The target is holo-[acyl-carrier-protein] synthase from Candidatus Marinimicrobia.

Target sequence: MSITGIGTDLVKIDRIQRLIHRYGERFTGKIFTLNEIAYCSKRAAPEVHFAGRFAAKEAIAKAAYQTGWMQVIPWRDIEVSSDDYGRPSVQLLTKIPGVCHVSISHDGEYALAFAIWETDHA

Starting binder: METLLEKFKELLAKGDEDSYDRALFLLVLYSRGKASAEDEEEFGVEPSDEDKKKYKIAYQIYMEFFN

Structure prediction before any mutation:
Amino acid sequence: MSITGIGTDLVKIDRIQRLIHRYGERFTGKIFTLNEIAYCSKRAAPEVHFAGRFAAKEAIAKAAYQTGWMQVIPWRDIEVSSDDYGRPSVQLLTKIPGVCHVSISHDGEYALAFAIWETDHA
Amino acid sequence: METLLEKFKELLAKGDEDSYDRALFLLVLYSRGKASAEDEEEFGVEPSDEDKKKYKIAYQIYMEFFN
């Protein structure tokens, strides 16, 4: 396997917070899985975690398209979870060939995600 | 009713944070997912059947503007 896709996304945390405030479940329910909503909503700063997962889903999709994937990847087909140490992992309902890895960071006003996709061939 | 692209351009032209938030949400509703009848009524948008089948256009606009 080799790296055939890379994606990155940068998201203003305050924009995600305003969208959650304005639209509530209409926003979160369109983008996030029930597991993601439950996890993020329990954090001290939910908007940080929602923004991180938003950035991650975008980065993952960008990386997938770079491998040659041509189909729409619904927002909720990408589920990002965290282990006990806060390390993200990815589950995909869309059967896209290869293995995806993601890293999420935040600082100040922004959340940032990187994703790489490993496949056998492009 | 306006097209999705016309409404998006209108919101961007206003240029304030409220309009950018509405523009992003409009694209979220149509990119990689479905808008409900309630969403279409709220924004005054009547996306064509082509728009609904080709969410790539909405996603491309989103990526060009917000990234």

Nothing here is measured in a lab: every structure and every effect on binding is a computer prediction.

The first mutant of the binder is Arg32Gly/Glu42Asn/Phe66Tyr. Arg32, in a loop, forms a salt bridge with target Glu58 and rests against Val72, Ile73 and Trp75. Glu42 pairs with target Arg26, and Phe66 grazes target Arg15. Predicted binding strength is lower than for the starting design, which remains the incumbent, the best so far. No reliable pose emerges. Giving up two salt bridges at once may be the cause.

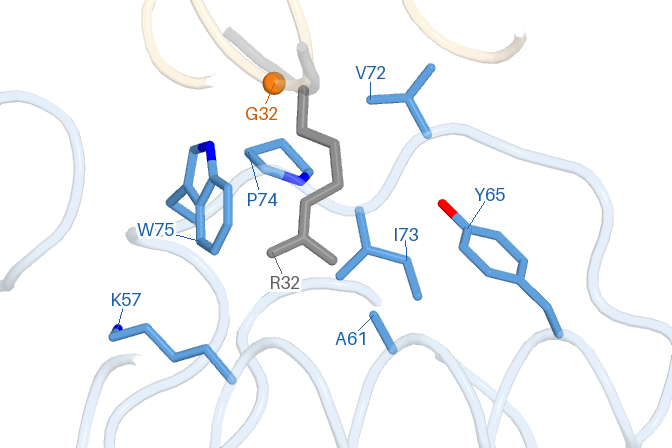
Arg32Gly near target Val72, Ile73 and Trp75, with the old side chain gray, the new one orange and target residues blue. Dashes in these pictures mark polar contacts in a single prediction; a bond that most other predictions lack is treated as absent in the text.

Ser36Asn/Asn67Gly changes two binder loop residues: Ser36 brushes target Lys30, and the terminal Asn67 brushes target Asp9, Leu10 and Lys62. If tested, this mutant should come out ahead, and it becomes the incumbent. Both positions stay peripheral, but binder Arg32 gains a backbone hydrogen bond with target Trp75, while binder Glu42 and Tyr59 meet target Tyr23 and Tyr65, respectively. The binder may be settling a little differently.

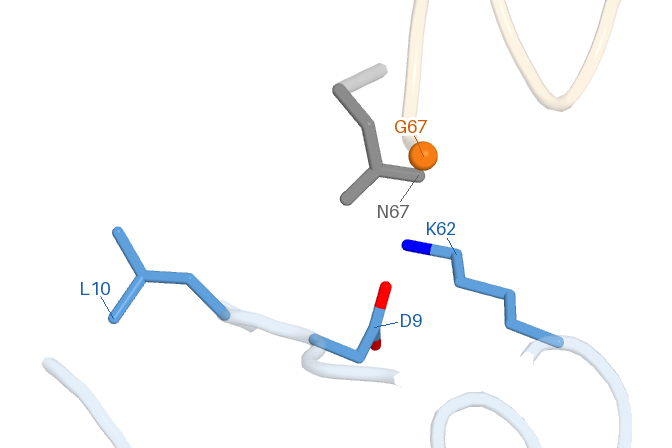
Asn67Gly beside target Asp9, Leu10 and Lys62.

Next is Tyr20Asn/Arg22Lys/Arg32Glu. On the binder's second helix, Tyr20 skims target Arg15, while Arg22 hydrogen-bonds to target Tyr23 and crowds the target's own Arg22. Binder Arg32 still holds target Glu58 and the stretch around Trp75. This form is predicted to grip less tightly than the incumbent. Its placement is too uncertain to show which swap is responsible.

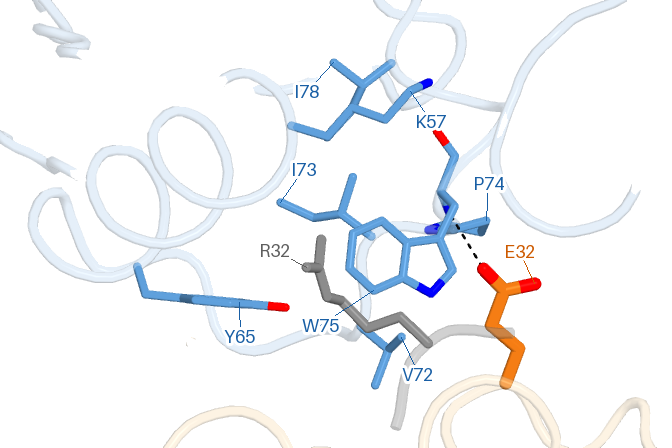
Arg32Glu near target Val72, Ile73, Pro74 and Trp75.

Arg32Glu/Lys52Glu reverses the same charge next to target Glu58 and Trp75, along with that of binder Lys52, which has no lasting target contact. The computed effect on binding is favorable, and both swaps are kept. Glu32 finds a new partner in target Arg76, while Glu52 stays out of contact. Binder Glu17 also gains a salt bridge with target Lys12, and binder Leu27 meets target Trp75. Added negative charge plausibly suits this lysine- and arginine-rich surface. The previous setback evidently was not due to Glu32 alone.

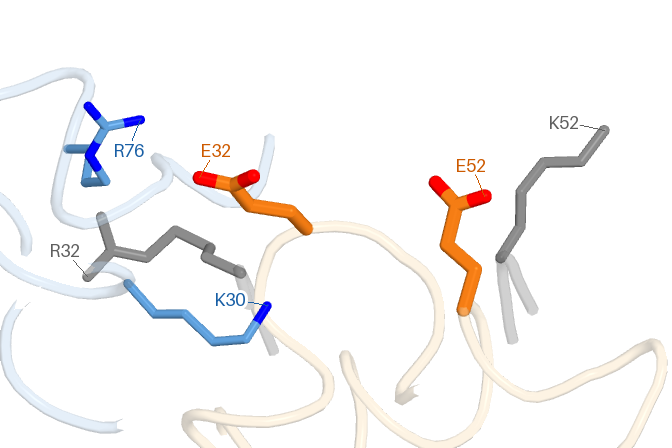
Arg32Glu/Lys52Glu with target Lys30 and Arg76, the earlier binder overlaid on the mutant's pose.

Phe25Asp replaces a ring on the binder's second helix that nestles against target Tyr23, Arg26 and Phe27. The variant is predicted to lose a great deal of affinity, and no dependable pose is found. A carboxylate pushed against two aromatic rings probably pays heavily for shedding its water, even with an arginine nearby.

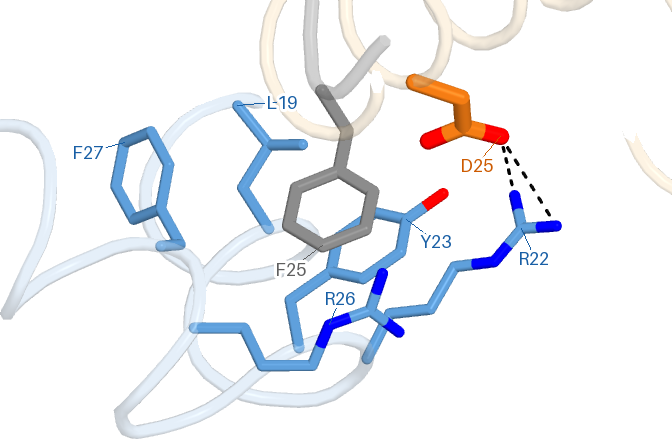
Phe25Asp among target Leu19, Tyr23, Arg26 and Phe27.

Phe25Asp/Tyr55Met makes that swap again and also replaces Tyr55, which leans on target Val72 from the binder's fourth helix. Expected binding is greatly diminished, again without a trustworthy pose. Asp25 is enough to explain this, so we learn little about methionine.

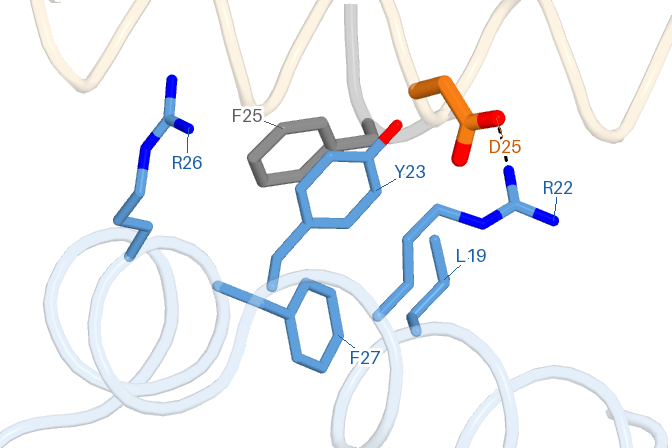
Phe25Asp facing target Tyr23, Arg26 and Phe27.

In Arg22Lys/Glu50Asp/Tyr62Phe, binder Arg22 starts out against the like-charged target Arg22, Glu50 is away from the interface, and Tyr62 hydrogen-bonds to target Glu58. Predicted binding is stronger than for the incumbent, so all three swaps carry forward. Lys22 only grazes target Arg22 and Tyr23, Asp50 makes no steady contact, and Phe62 lies against target Phe54, Glu58 and Trp75. Eased repulsion may help, though no swap can claim the credit alone.

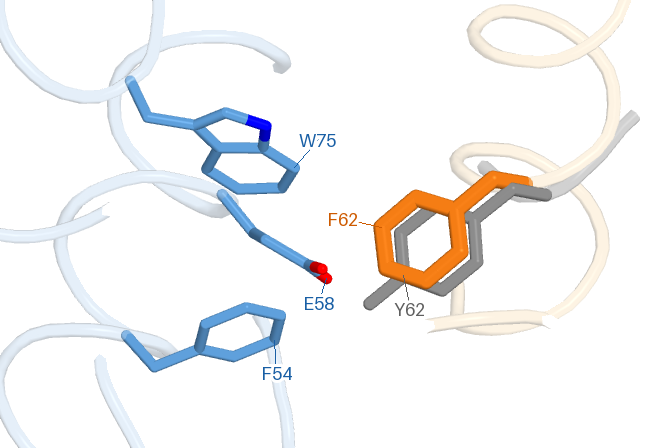
Tyr62Phe beside target Phe54, Glu58 and Trp75.

Lys22Arg/Phe66Arg alters two light binder contacts: Lys22 with target Arg22 and Tyr23, and Phe66 with target Asp9, Leu10 and Arg15. In a test, it should fall behind the incumbent. Arg66 does form a salt bridge with target Asp9, but the restored arginine at 22 adds no contact, and binder Phe62 slips off target Glu58. Extra positive charge near target Arg15 and Lys62 may cost more than the bridge returns.

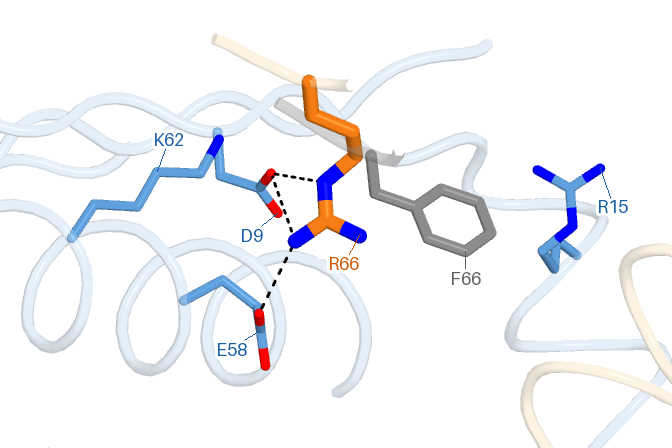
Phe66Arg with target Asp9, Arg15, Glu58 and Lys62.

Glu17Gln/Asp21Glu concerns two acids on the binder's second helix. Both pair with target Arg15 and Arg18, and Glu17 also reaches Lys12. The modelled grip is far looser, and the binder has no clear placement. Neutralizing one acid while lengthening the other likely upsets this network of charges.

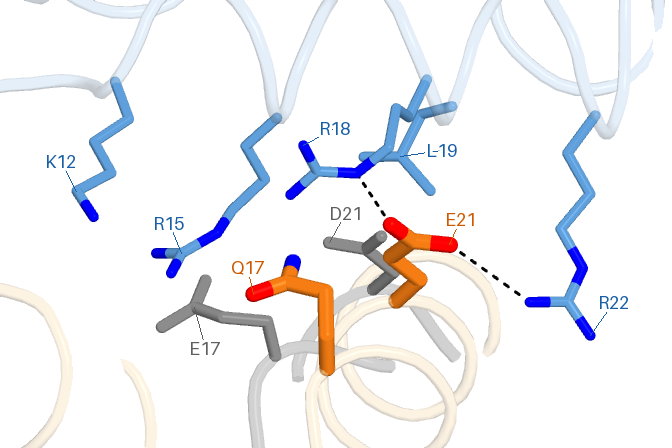
Glu17Gln/Asp21Glu near target Lys12, Arg15 and Arg18.

Tyr20Lys/Phe25Ala/Tyr55Phe changes three binder aromatics. Tyr20 skims target Arg15, Phe25 sits against target Tyr23, Arg26 and Phe27, and Tyr55 brushes target Val72 and Trp75. The predicted effect is roughly nil, and the incumbent stays. Lys20 rests on Arg15, Ala25 on Tyr23 and Phe55 on Trp75. Three salt bridges disappear, but binder Leu29 gains contact with target Tyr23 and Arg26, perhaps covering for the missing ring. The trouble with Asp25 therefore looks more like its charge than its size.

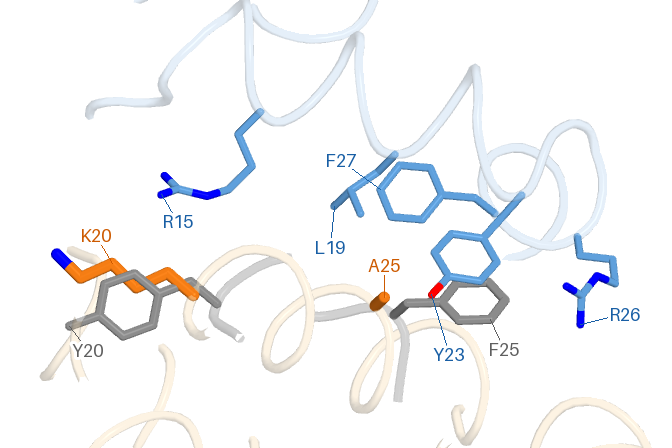
Phe25Ala/Tyr20Lys with target Arg15, Tyr23, Arg26 and Phe27.

Val28Ala trims a side chain on the binder's second helix that touches target Phe27, Lys30 and Ile31. The variant gains predicted affinity and takes over as incumbent. Ala28 itself keeps only Ile31, but binder Leu24 now reaches target Trp75, and binder Tyr59 hydrogen-bonds to target Glu58. A smaller nonpolar residue probably lets the helix seat better.

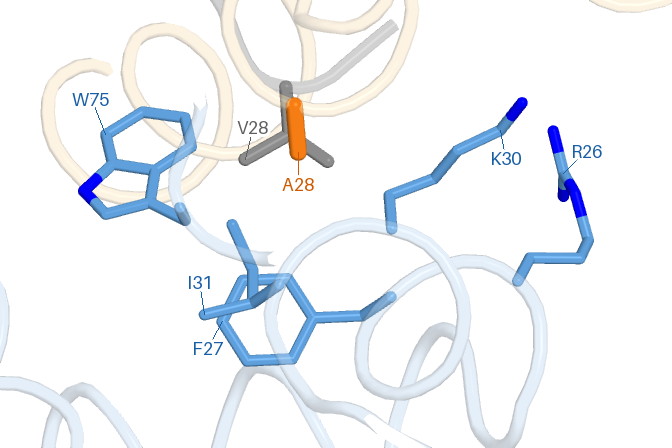
Val28Ala facing target Phe27, Lys30 and Ile31.

Ala28Asn/Tyr59His replaces that alanine next to target Ile31, together with the tyrosine that bonds to target Glu58 and lies against Val72 and Trp75. The model expects sharply diminished binding and offers no firm pose. Asparagine brings a polar group to a snug, greasy spot, and histidine lacks tyrosine's reach. Either could be to blame.

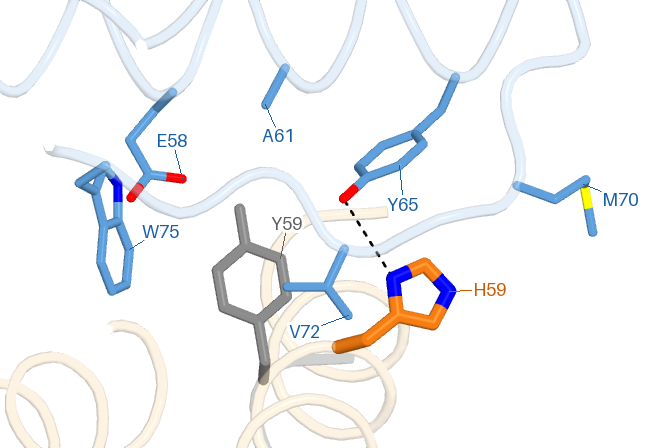
Tyr59His near target Glu58, Tyr65, Val72 and Trp75.

Lys22Ser/Leu24Asp/Ser31Glu runs along the binder's second helix. Lys22 is near target Arg22, Leu24 is tucked among target Leu19, Phe27, Phe54 and Trp75, and Ser31 touches target Trp75 while hydrogen-bonding to the backbone of Lys30. Computed binding strength drops far below the incumbent's, with no credible pose. Burying Asp24 in a hydrophobic pocket is the likeliest culprit, though that swap is not isolated.

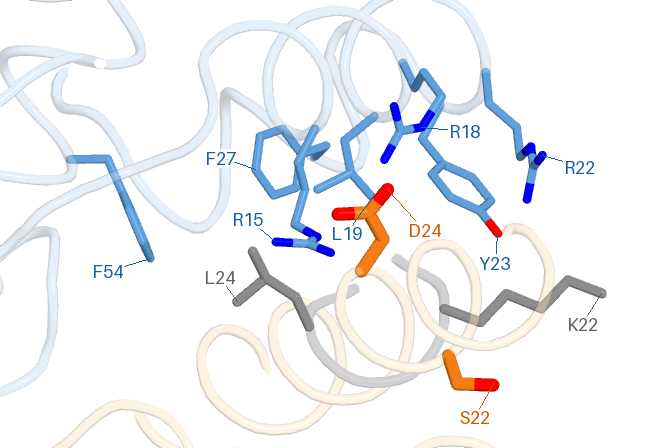
Leu24Asp/Lys22Ser overlaid on the earlier pose, with target Leu19, Arg22, Phe27 and Phe54.

Asp21Phe/Leu24Gly swaps out the same pocket leucine and the binder aspartate that bridges target Arg15 and Arg18. If tested, it should trail the incumbent by a long way. The pose is unresolved, but the chemistry suggests a double cost: phenylalanine cannot form salt bridges, and glycine empties the pocket while tending to loosen a helix.

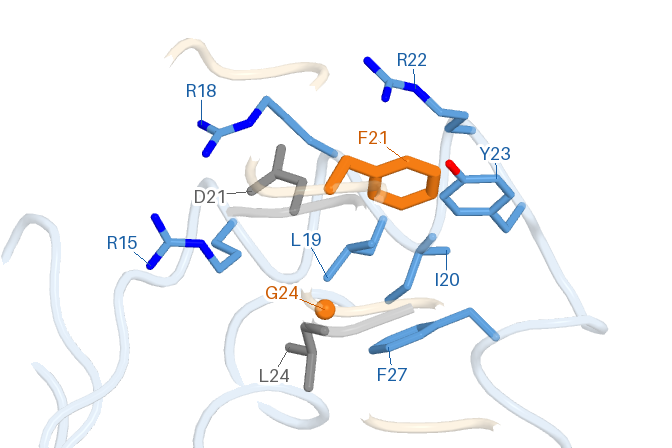
Asp21Phe/Leu24Gly overlaid on the earlier pose, with target Arg15, Arg18, Leu19 and Phe27.

Phe62Tyr returns a hydroxyl to the binder ring that rests on target Phe54. This form is predicted to hold on about as tightly, so the incumbent keeps Phe62. Tyr62 makes only glancing contact with target Phe54 and Glu58. Either ring seems acceptable, which suggests that Tyr62Phe was not the main source of the earlier gain.

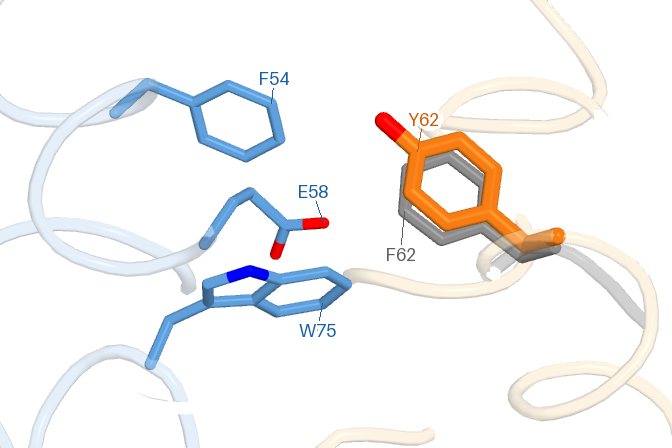
Phe62Tyr next to target Phe54, Glu58 and Trp75.

Glu42Val/Tyr59Gln replaces the third-helix acid paired with target Arg26 and the tyrosine spanning target Glu58, Val72 and Trp75. The computed effect is strongly unfavorable. Val42 loses touch with the target, and Gln59 trades the ring's contacts for a hydrogen bond to target Tyr65. Binder Leu24 also leaves target Trp75. Both mutants lacking Tyr59 fare badly, hinting that it matters, although each carries a second swap.

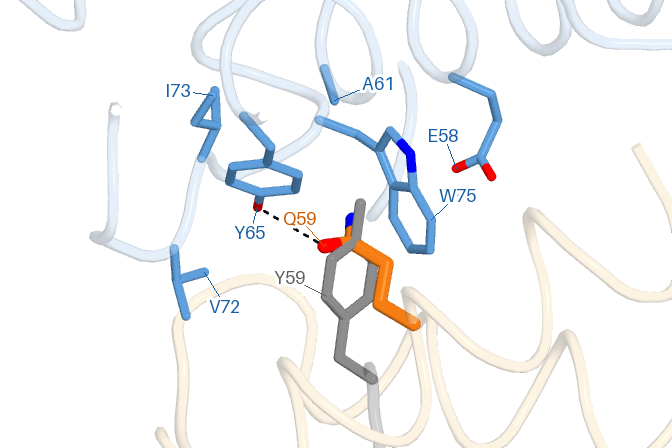
Tyr59Gln among target Glu58, Tyr65, Val72 and Trp75.

Lys22Asp/Ser31Gln/Asp39Glu involves binder Lys22 beside target Arg22, Ser31 at target Lys30 and Trp75, and Asp39, which pairs with target Arg26. The variant loses predicted affinity. Yet Asp22 gains a salt bridge with target Arg22 and a hydrogen bond to Tyr23, Gln31 adds a backbone hydrogen bond and contact with target Pro74, and Glu39 keeps its bridge. These contacts do not explain the decline.

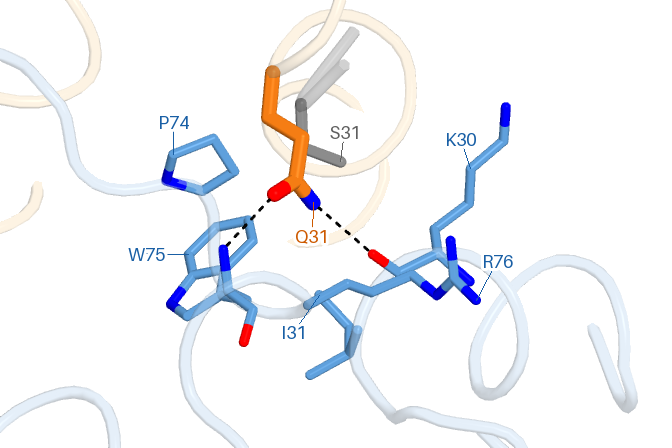
Ser31Gln with target Lys30, Pro74 and Trp75.

Ala28Gln changes only the binder methyl group that meets target Ile31. Expected binding is much diminished, and no convincing pose remains. With alanine beating valine and both amide-bearing mutants faring poorly, this spot appears to favor something small and nonpolar.

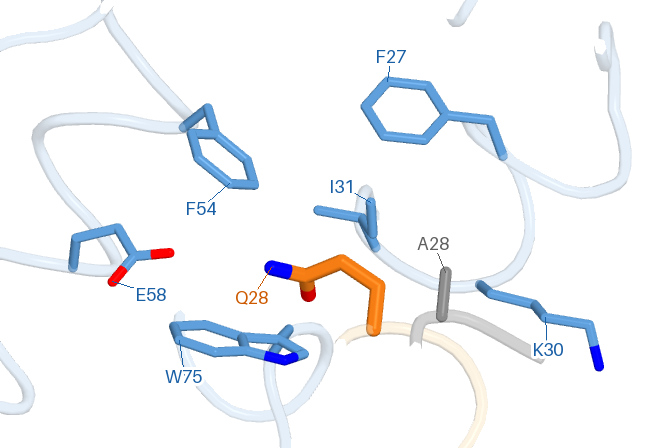
Ala28Gln near target Phe27, Ile31 and Trp75.

Leu24Tyr/Lys54Leu replaces the leucine among target Leu19, Phe27, Phe54 and Trp75, plus a binder lysine with no stable target contact. Predicted binding strength is higher than the incumbent's, and both swaps are kept. Tyr24 lies against target Arg15, Leu19 and Phe54, binder Ala28 picks up target Phe27, and Leu54 stays off the interface. The ring probably suits the pocket's arginine-lined edge, though removing a positive charge could also contribute.

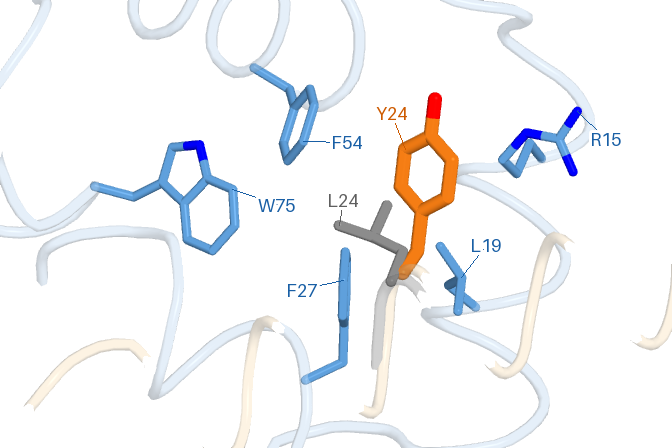
Leu24Tyr among target Arg15, Leu19, Phe27, Phe54 and Trp75.

That mutant is the best design overall, with a confidently modelled interface and far better predicted binding than the start. It carries Arg22Lys/Leu24Tyr/Val28Ala/Arg32Glu/Ser36Asn/Glu50Asp/Lys52Glu/Lys54Leu/Tyr62Phe/Asn67Gly.

Final binder: METLLEKFKELLAKGDEDSYDKAYFLLALYSEGKANAEDEEEFGVEPSDDDEKLYKIAYQIFMEFFG

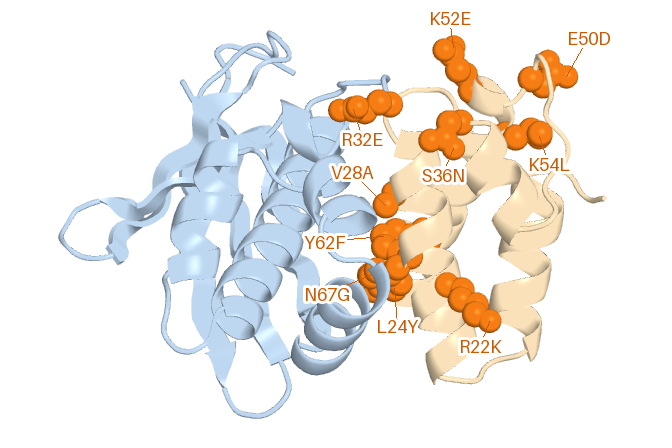
The final complex, with the target pale blue, the binder pale orange and side chains that differ from the start as orange spheres.

For this target, the predictions favor a nonpolar core bordered by acids. On the binder's second helix, position 24 wants a sizable hydrophobic or aromatic side chain against target Leu19 and Phe54, and position 28 a small one against target Phe27 and Ile31. Position 25 suits an uncharged, nonpolar residue facing target Tyr23. On the fourth helix, the better designs keep Tyr59 at target Glu58 and Trp75, and either phenylalanine or tyrosine serves at 62.

Around that core, binder Glu17, Asp18 and Asp21 meet target Lys12, Arg15, Arg18 and Arg22. Binder Asp39 and Glu42 meet target Arg26, and Glu32 meets target Arg76. The predictions argue against aspartate at 25 and glutamine at 28 and, less directly, against aspartate or glycine at 24, replacing Tyr59, or disturbing the acids at 17 and 21. They also caution against chasing salt bridges for their own sake, since the mutants that add one at 22 or 66 both fall behind in predicted binding.